# Fitting a minibinder to a DUF86 domain-containing protein

How do you grip a surface that is greasy in one place and charged right beside it? This site on a DUF86 domain-containing protein from a Verrucomicrobiota bacterium sets methionine and valines among arginine, lysine, histidine and tyrosine. Covering nonpolar atoms is generally favorable, but pulling water away from charged ones has a price.

The target: MSRHDPRVSLLQMQDYARRAQGVIGAHTLEDLSKDDVVRLAIERALEVIGEAANRFPAEFRAKYPDVEWRKIIGMRNVLIHGYDIVQSDVLWDTVQESLPTLLNQIEQMLRDLEKP

The starting binder, 77 residues long: QLRLSREQIEQGLALIARIFADDDDGDDDDDGFFDDDDDDGERAFYAWLDQNFSGSQALAVWLKLMDLYEERKRAAA

Structure prediction before any mutation:
């Protein structure tokens, strides 16, 4: 009997994706390159997103093949393996270019879980 | 700015393919999942990263290679 609640993991991913966007919303790319605390906050948020993504059973993930599960989970693994300072443009592009799509996908998955 | 040579792309994609090919053991045992000590594909990928790129480039390499991996996988389907 599984105790994993996919809604909890989806809400966590949503929350931390929005937190990463909020941290960037106040900064330029130049600000990011100069502020280790902001970069570490973004990296931590991305790690939480990847960890939450890893909690889903493969059966759940197979229902949503358009979600880049392997890329997101592997991102967490690379960050944890032993990172030096992540390049600011990579963090910027991830938050600005990739997270909006992920947030739309999370919203759809949450709607699907609410079906009668 | 990340710059990958053609050779680096082919090496990285081959290593990523090994990571994702690890679930077809083919033996009769019900142990189709292996523990972290048997994750040689992932270990090889990280060793390659450490040999070829700085730690600050590792995430960029992963993201770029995964985009290419998925693009080629879809083109082959």
């Amino acid at each position: 009997m599984s105790r994993h609640d996919p809604r909890v993991s989806l809400l966590q991913m949503q929350d931390y994706a929005r937190r990463a966007q909020g941290v960037i919303g106040a900064h330029t790319l130049e600000d990011l390159s100069k502020d280790d605390v902001v970069r570490l906050a973004i990296e931590r948020a991305l790690e939480v997103i990847g960890e939450a993504a890893n909690r889903f059973p493969a059966e759940f993930r197979a229902k949503y093949p358009d979600v880049e599960w392997r890329k997101i989970i592997g991102m967490r693994n690379v960050l944890i393996h032993g990172y030096d300072i992540v390049q600011s443009d990579v963090l910027w592009d991830t938050v600005q270019e990739s997270l909006p799509t992920l947030l739309n996908q999370i919203e759809q998955m949450l709607r699907d879980l609410e079906k009668p | 700015q990340l710059r990958l040579s053609r050779e680096q792309i082919e090496q990285g994609l081959a290593l990523i393919a090994r990571i994702f090919a690890d679930d077809d053991d083919g033996d009769d045992d019900d142990d189709g999942f292996f523990d972290d000590d048997d994750d040689d594909g992932e270990r090889a990928f990280y060793a390659w990263l450490d040999q070829n790129f700085s730690g600050s480039q590792a995430l960029a390499v992963w993201l770029k290679l995964m985009d290419l991996y998925e693009e080629r996988k879809r083109a082959a389907a």

Nothing here is measured in a lab: every structure and outcome is a computed prediction. Each candidate is a set of swaps, chosen by a script and made on the running best. Target residues are identified as such, and all others belong to the binder.

## Helix 3 and the nonpolar patch

If the binder carried F20->E, G55->H, S56->H and W62->D, would its predicted binding get stronger? F20 rests on target R70, while G55 and S56 graze the loop around target D84. W62 covers target K71, G74, M75 and V78 and hydrogen-bonds to that lysine's backbone.

No, predicted binding weakens greatly, and the binder cannot be placed with confidence. Trading a broad ring for a small charge on nonpolar ground is the likeliest cause, though four swaps share the blame.

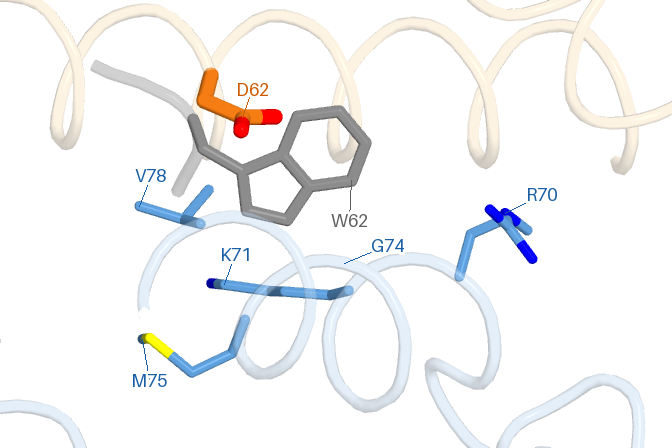
W62->D is shown near target R70, K71, G74, M75 and V78, with the old side chain gray, the new one orange and target residues blue. Only one of the repeated predictions is pictured each time, with dashes for its possible hydrogen bonds; the text follows the consensus of the predictions, so the two can differ.

Are D50->P, L59->Q, L63->G and D67->L likely to strengthen the modelled binding? D50 brushes target H81, and L59 sits on target M75, V86 and V90. L63 leans on target K71, with which D67 forms a salt bridge.

No, they are predicted to weaken it severely, leaving no reliable pose. Losing two leucines and a charge pair could explain that, as could putting proline and glycine into helices.

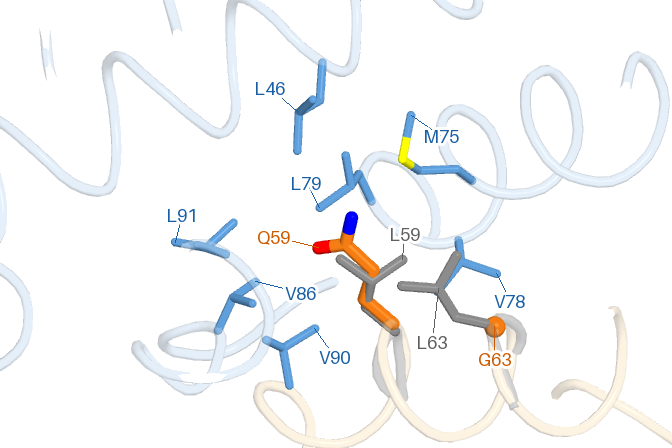
L59->Q and L63->G are laid onto the earlier pose, near target M75, V78, V86 and V90.

## Helix 2 and the neighboring surfaces

Do D23->E, E42->F, Y46->F and K73->R make a better or a worse binder in the prediction? D23 has no lasting contact, E42 skims target N77, Y46 lies on target V78 and H81, and K73 sits near the like charge of target R70.

A better one, as computed, and all four swaps enter the running best. F42 and F46 both pack against target N77, with F46 keeping the tyrosine's contacts. E23 and the unchanged E70 form salt bridges to target R70, although R73 remains near it. Added packing and charge pairing may both contribute.

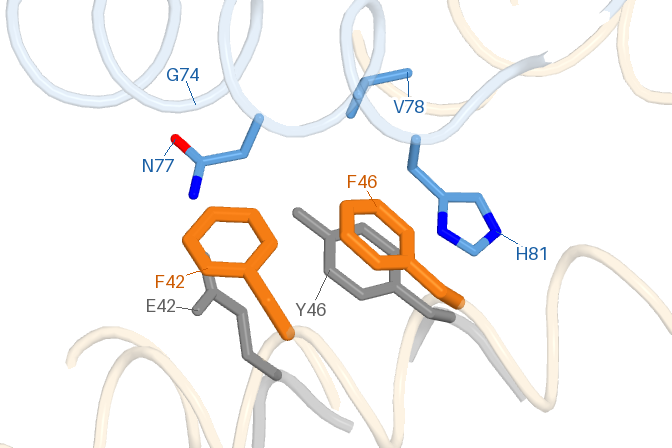
Y46->F and E42->F appear beside target G74, N77, V78 and H81.

Would F46->Q, L59->F and L63->K be expected to tighten the hold? F46 spans target N77, V78 and H81, L59 covers the patch around target M75, and L63 meets target K71.

No, the modelled hold is far weaker. F59 reaches additional target residues and K63 hydrogen-bonds to target T94, but Q46 keeps only target H81, and W62 loses target M75. The new contacts apparently cannot repay the disturbed packing.

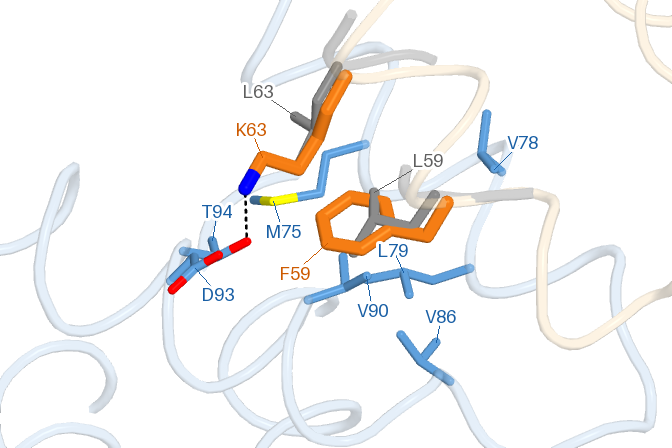
L59->F and L63->K are drawn with target M75, L79, V86, V90 and T94.

Should we expect a gain from D28->E, D35->R and Q57->E? The two loop aspartates have no steady partner, and Q57 only grazes target Q87.

No, the prediction is roughly neutral, so the running best stands. The contacts are unchanged, and these side chains probably face mostly water.

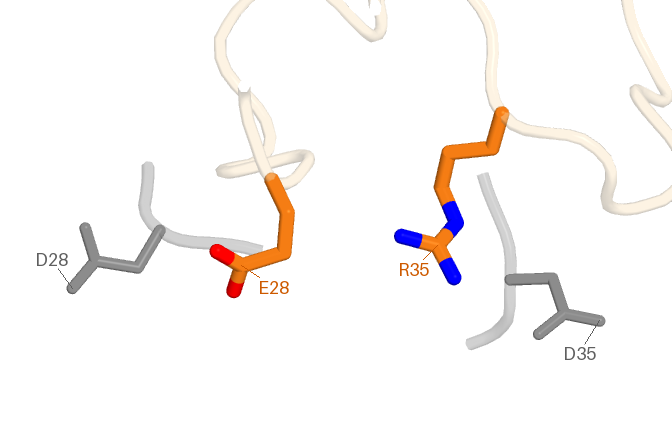
D28->E and D35->R are shown with no target residue close enough to draw.

How would you judge E23->D, F42->Q and A60->I, better or worse? E23 pairs with target R70, F42 lies against target N77, and A60 touches target V90.

Worse, in the prediction. D23 hardly reaches target R70, and E70 loses its bridge too. Q42 hydrogen-bonds to target N77, I60 stays on target V90, and F34 settles onto target G74 and N77. These contacts seem not to offset losing the ring and the charge pairs.

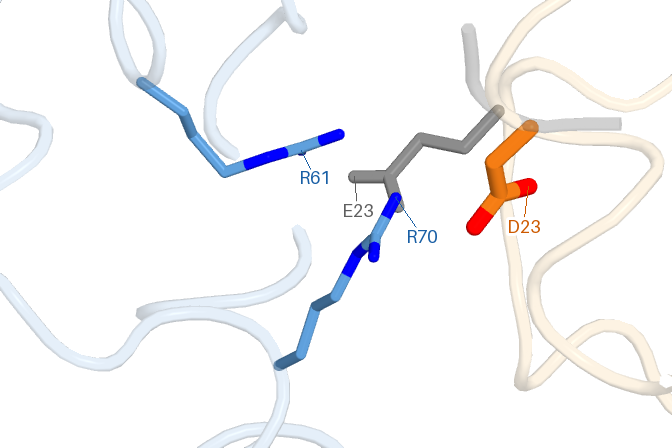
E23->D is shown with target R61 and R70.

## From target R70 across to target Y83

With F20->W, F34->Y and M66->A, would computed binding get stronger? F20 contacts target R70, F34 has no regular partner, and M66 lies against target R70 and K71.

Yes, predicted binding strengthens, and this candidate becomes the running best. W20 stays on target R70, Y34 is unengaged, and A66 touches only target K71. Elsewhere, F46 gains a backbone hydrogen bond to target Y83, while E23 loses its salt bridge. Perhaps a larger ring and a smaller residue at 66 let the binder seat differently, but neither swap is tested alone.

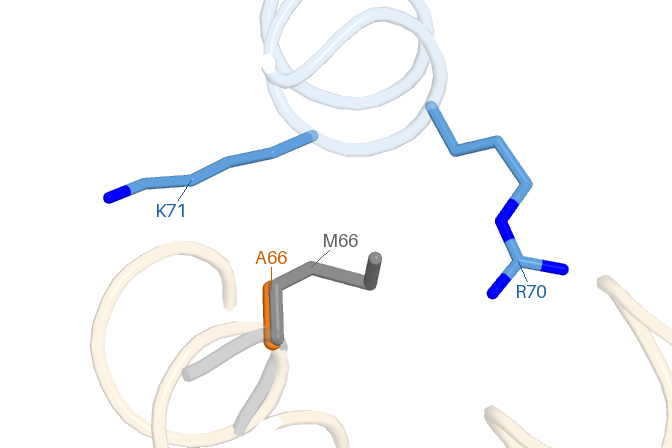
M66->A appears beside target R70 and K71.

Are E23->Q, D24->V, F46->R and L63->F likely to help? E23 now just brushes target R70, while D24 forms a salt bridge to it. F46 rests on target V78, H81 and Y83, and L63 on target K71.

No, computed binding falls sharply. R46 hydrogen-bonds to the backbone of target V78 and H81 but gives up target Y83, and neither Q23 nor V24 holds a contact. F63 spreads onto target M75 and V90 while W62 loses that methionine, which suggests crowding on top of the other losses.

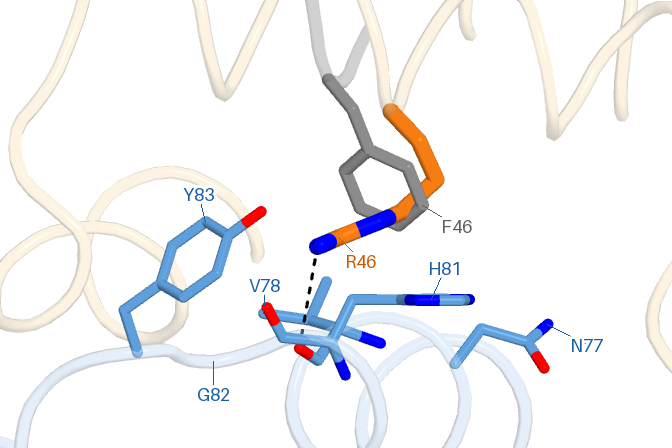
F46->R is drawn with target N77, V78, H81 and Y83.

Is the binder predicted to be better or worse with D28->E, D37->P and Q57->E? Neither aspartate holds the target, and Q57 skims target Q87.

Neither; it is predicted to stay comparable, and the swaps are not kept. P37 packs against target N77 and I80, so a new contact need not bring a gain.

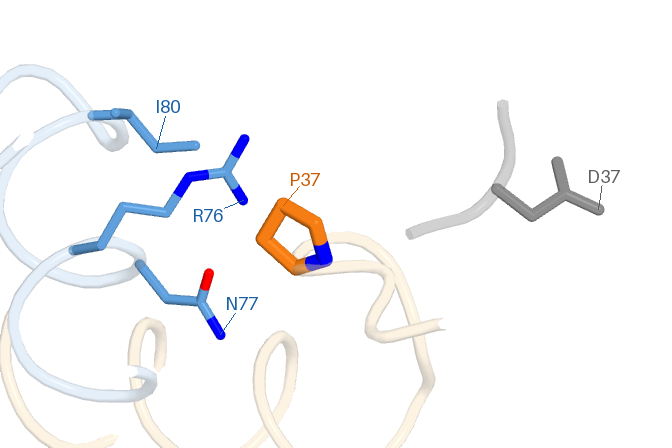
D37->P is shown near target R76, N77 and I80.

Would the modelled binder grip harder carrying W20->F, F42->M and A66->M? W20 touches target R70, F42 target G74 and N77, and A66 target K71.

No, its predicted grip weakens. F20 and M66 resume their starting contacts, and M42 keeps only target N77. F46 loses its backbone bond to target Y83, and E70 its bridge to target R70. That fits the idea that positions 20 and 66 affect seating, although M42 may matter too.

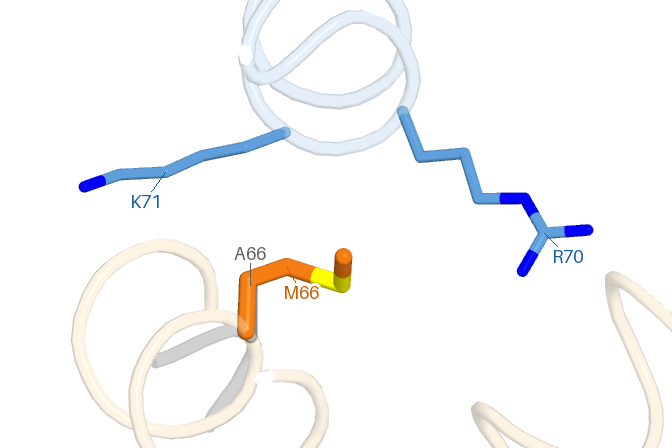
A66->M appears with target R70 and K71.

Are D24->E, L49->M, A58->M and D67->F likely to strengthen predicted binding? D24 and D67 pair with target R70 and K71 respectively, while L49 and A58 both touch target Y83.

No, weaker binding is expected. Both salt bridges vanish, and M49 makes no steady contact. M58 and D50 engage target H81 instead of target Y83, which F46 also loses. Extra bulk at 58 may displace that tyrosine, compounding the lost charge pairs.

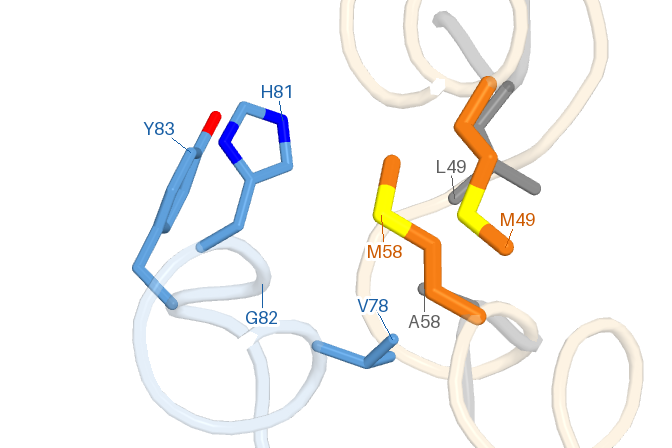
A58->M and L49->M are drawn near target V78, H81, G82 and Y83.

## The binder's acidic loop

What is your prediction for D28->E, D35->R and D37->P, a better binder or a worse one? None of these aspartates has a stable target contact.

Neither, as the modelled binding is comparable. The replacements are unengaged too, including P37, so its earlier contact looks incidental.

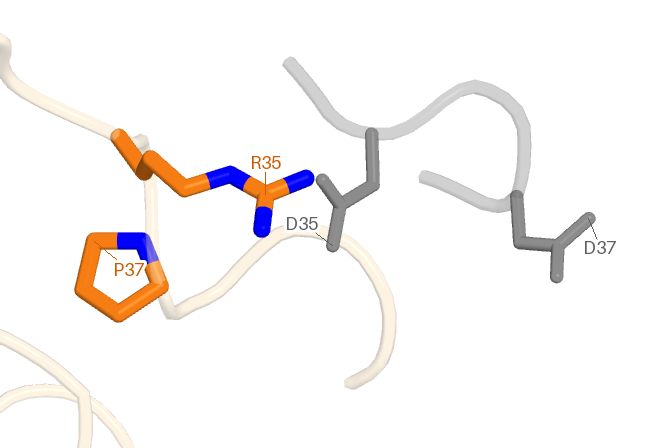
D37->P and D35->R are shown with no target residue in drawing range.

If we make F33->S, D35->R and Q51->R, does computed binding strengthen? The first two sit in the loop and Q51 in helix 2, all without lasting target contacts.

No, it is predicted to stay about the same. The new residues find no partners either, which probably explains why the added positive charge is tolerated.

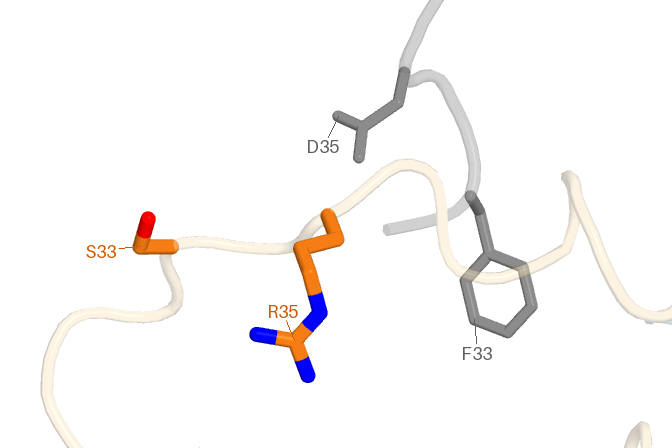
D35->R and F33->S appear without any target residue near enough to show.

Are D29->P, D35->R and Q57->E likely to improve matters? Of the old residues, only Q57 makes even a glancing contact, with target Q87.

No, the computed effect is about neutral, and the running best is unchanged. The swapped positions gain no contacts. E23 regains its bridge to target R70, with no evident benefit.

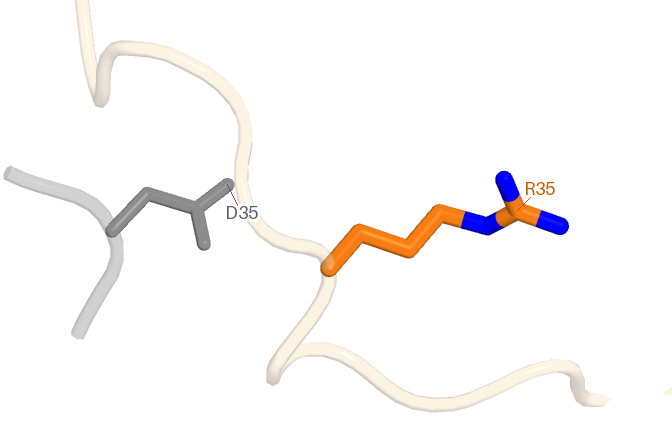
D35->R is shown, with the target too distant to draw.

## Helix 2 and the charged rim

Do F46->Y, L49->M and D67->L leave us better or worse off? F46 lies on target V78, H81 and Y83, L49 shares that tyrosine, and D67 pairs with target K71.

Much worse, the prediction says, with no trustworthy placement. The starting design accommodates Y46, so its hydroxyl alone is an unconvincing explanation. Altering L49 and removing the salt bridge at the same time may take away too much support.

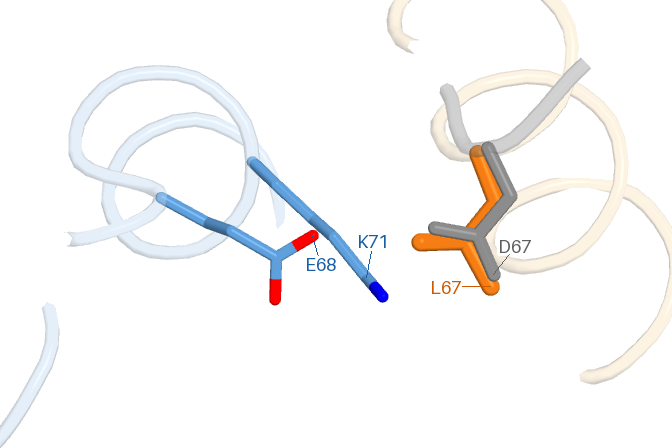
D67->L is laid onto the earlier pose beside target E68 and K71.

Would D28->T, F33->L and L49->P make predicted binding stronger? The two loop residues have no steady partners, while L49, in helix 2, rests on target Y83.

No, modelled binding drops steeply and the binder shifts. D36 gains a salt bridge to target R76, but positions 46, 49 and 50 all let go of target Y83. Proline lacks the backbone NH that a helix uses, so distortion of helix 2 is a plausible cause.

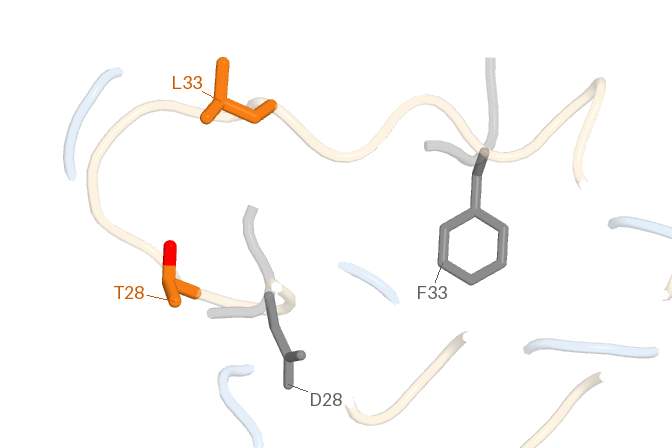
F33->L and D28->T are shown with no target residue close enough to include.

Are W20->F, E23->D and F46->L expected to strengthen binding? W20 packs against target R70, E23 grazes it, and F46 covers target V78, H81 and Y83.

No, they are predicted to weaken it. F20 still touches target R70, and D23 gains a bridge to it as E70 loses one. L46 keeps target V78 and H81 but misses target Y83, suggesting that leucine does only part of the ring's job.

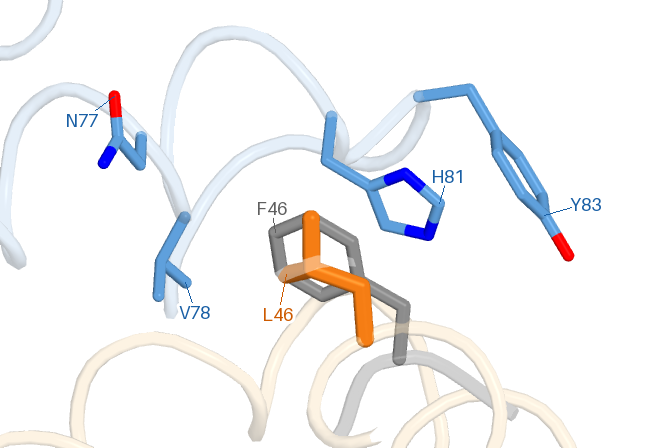
F46->L appears beside target N77, V78, H81 and Y83.

Would you call the modelled binder better or worse with E23->L, F46->K, L63->V and A66->T? E23 skims target R70, F46 spans target V78, H81 and Y83, and L63 and A66 touch target K71.

Far worse, by prediction, and the pose moves. K46 retains only target H81, and L49 loses target Y83. L23 brushes target R61, V63 stays on target K71, and T66 meets target R70 and K71. A flexible charge probably replaces the ring poorly, though the other swaps may contribute.

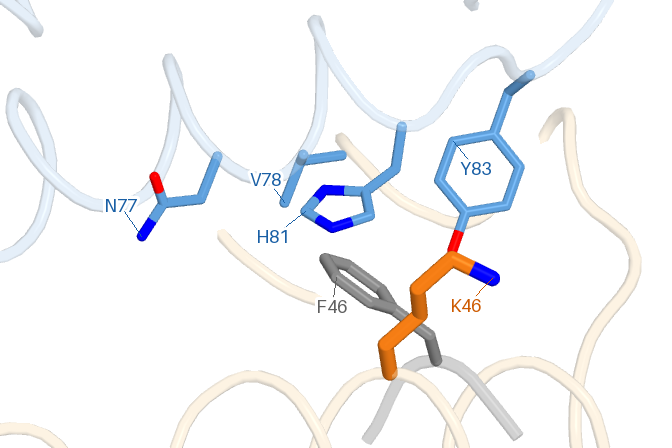
F46->K is drawn with target N77, V78, H81 and Y83.

## The interface as a whole

The best design overall carries F20->W, D23->E, F34->Y, E42->F, Y46->F, M66->A and K73->R. It is predicted to bind better than the start, with a confidently modelled interface.

Its sequence: QLRLSREQIEQGLALIARIWADEDDGDDDDDGFYDDDDDDGFRAFFAWLDQNFSGSQALAVWLKLADLYEERRRAAA

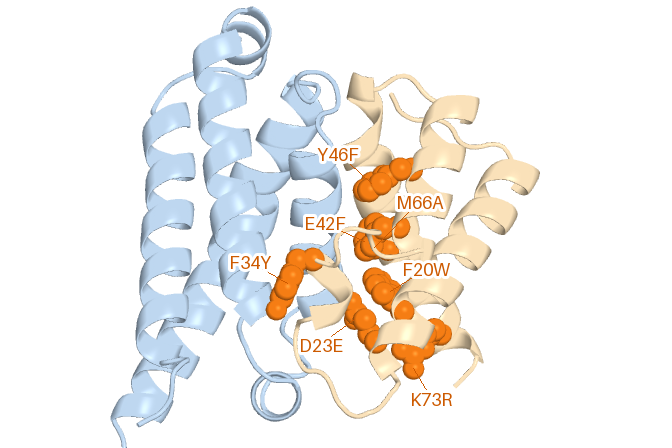
The final complex shows the target in pale blue, the binder in pale orange, and side chains that differ from the start as orange spheres.

So what does this target want? The swaps all come in groups, so preferences at single positions are inferences. The predictions favor a nonpolar center, with W62 over target G74, M75 and V78, L59 on target M75, V86 and V90, and L63 against target K71. On helix 2 they favor phenylalanine at 42 and 46, with F46, L49, D50 and helix 3's small A58 gathered around target Y83. At the rim they favor W20 together with a small residue at 66, and acidic partners for the positive charges: D24 and E70 for target R70, and D67 for target K71.

The predictions go against candidates that put polar or charged side chains at 46, 59 or 62, add bulk at 58 or 63, remove the acid at 67, or place proline in helix 2. Changes confined to the loop and other loosely engaged positions make little predicted difference.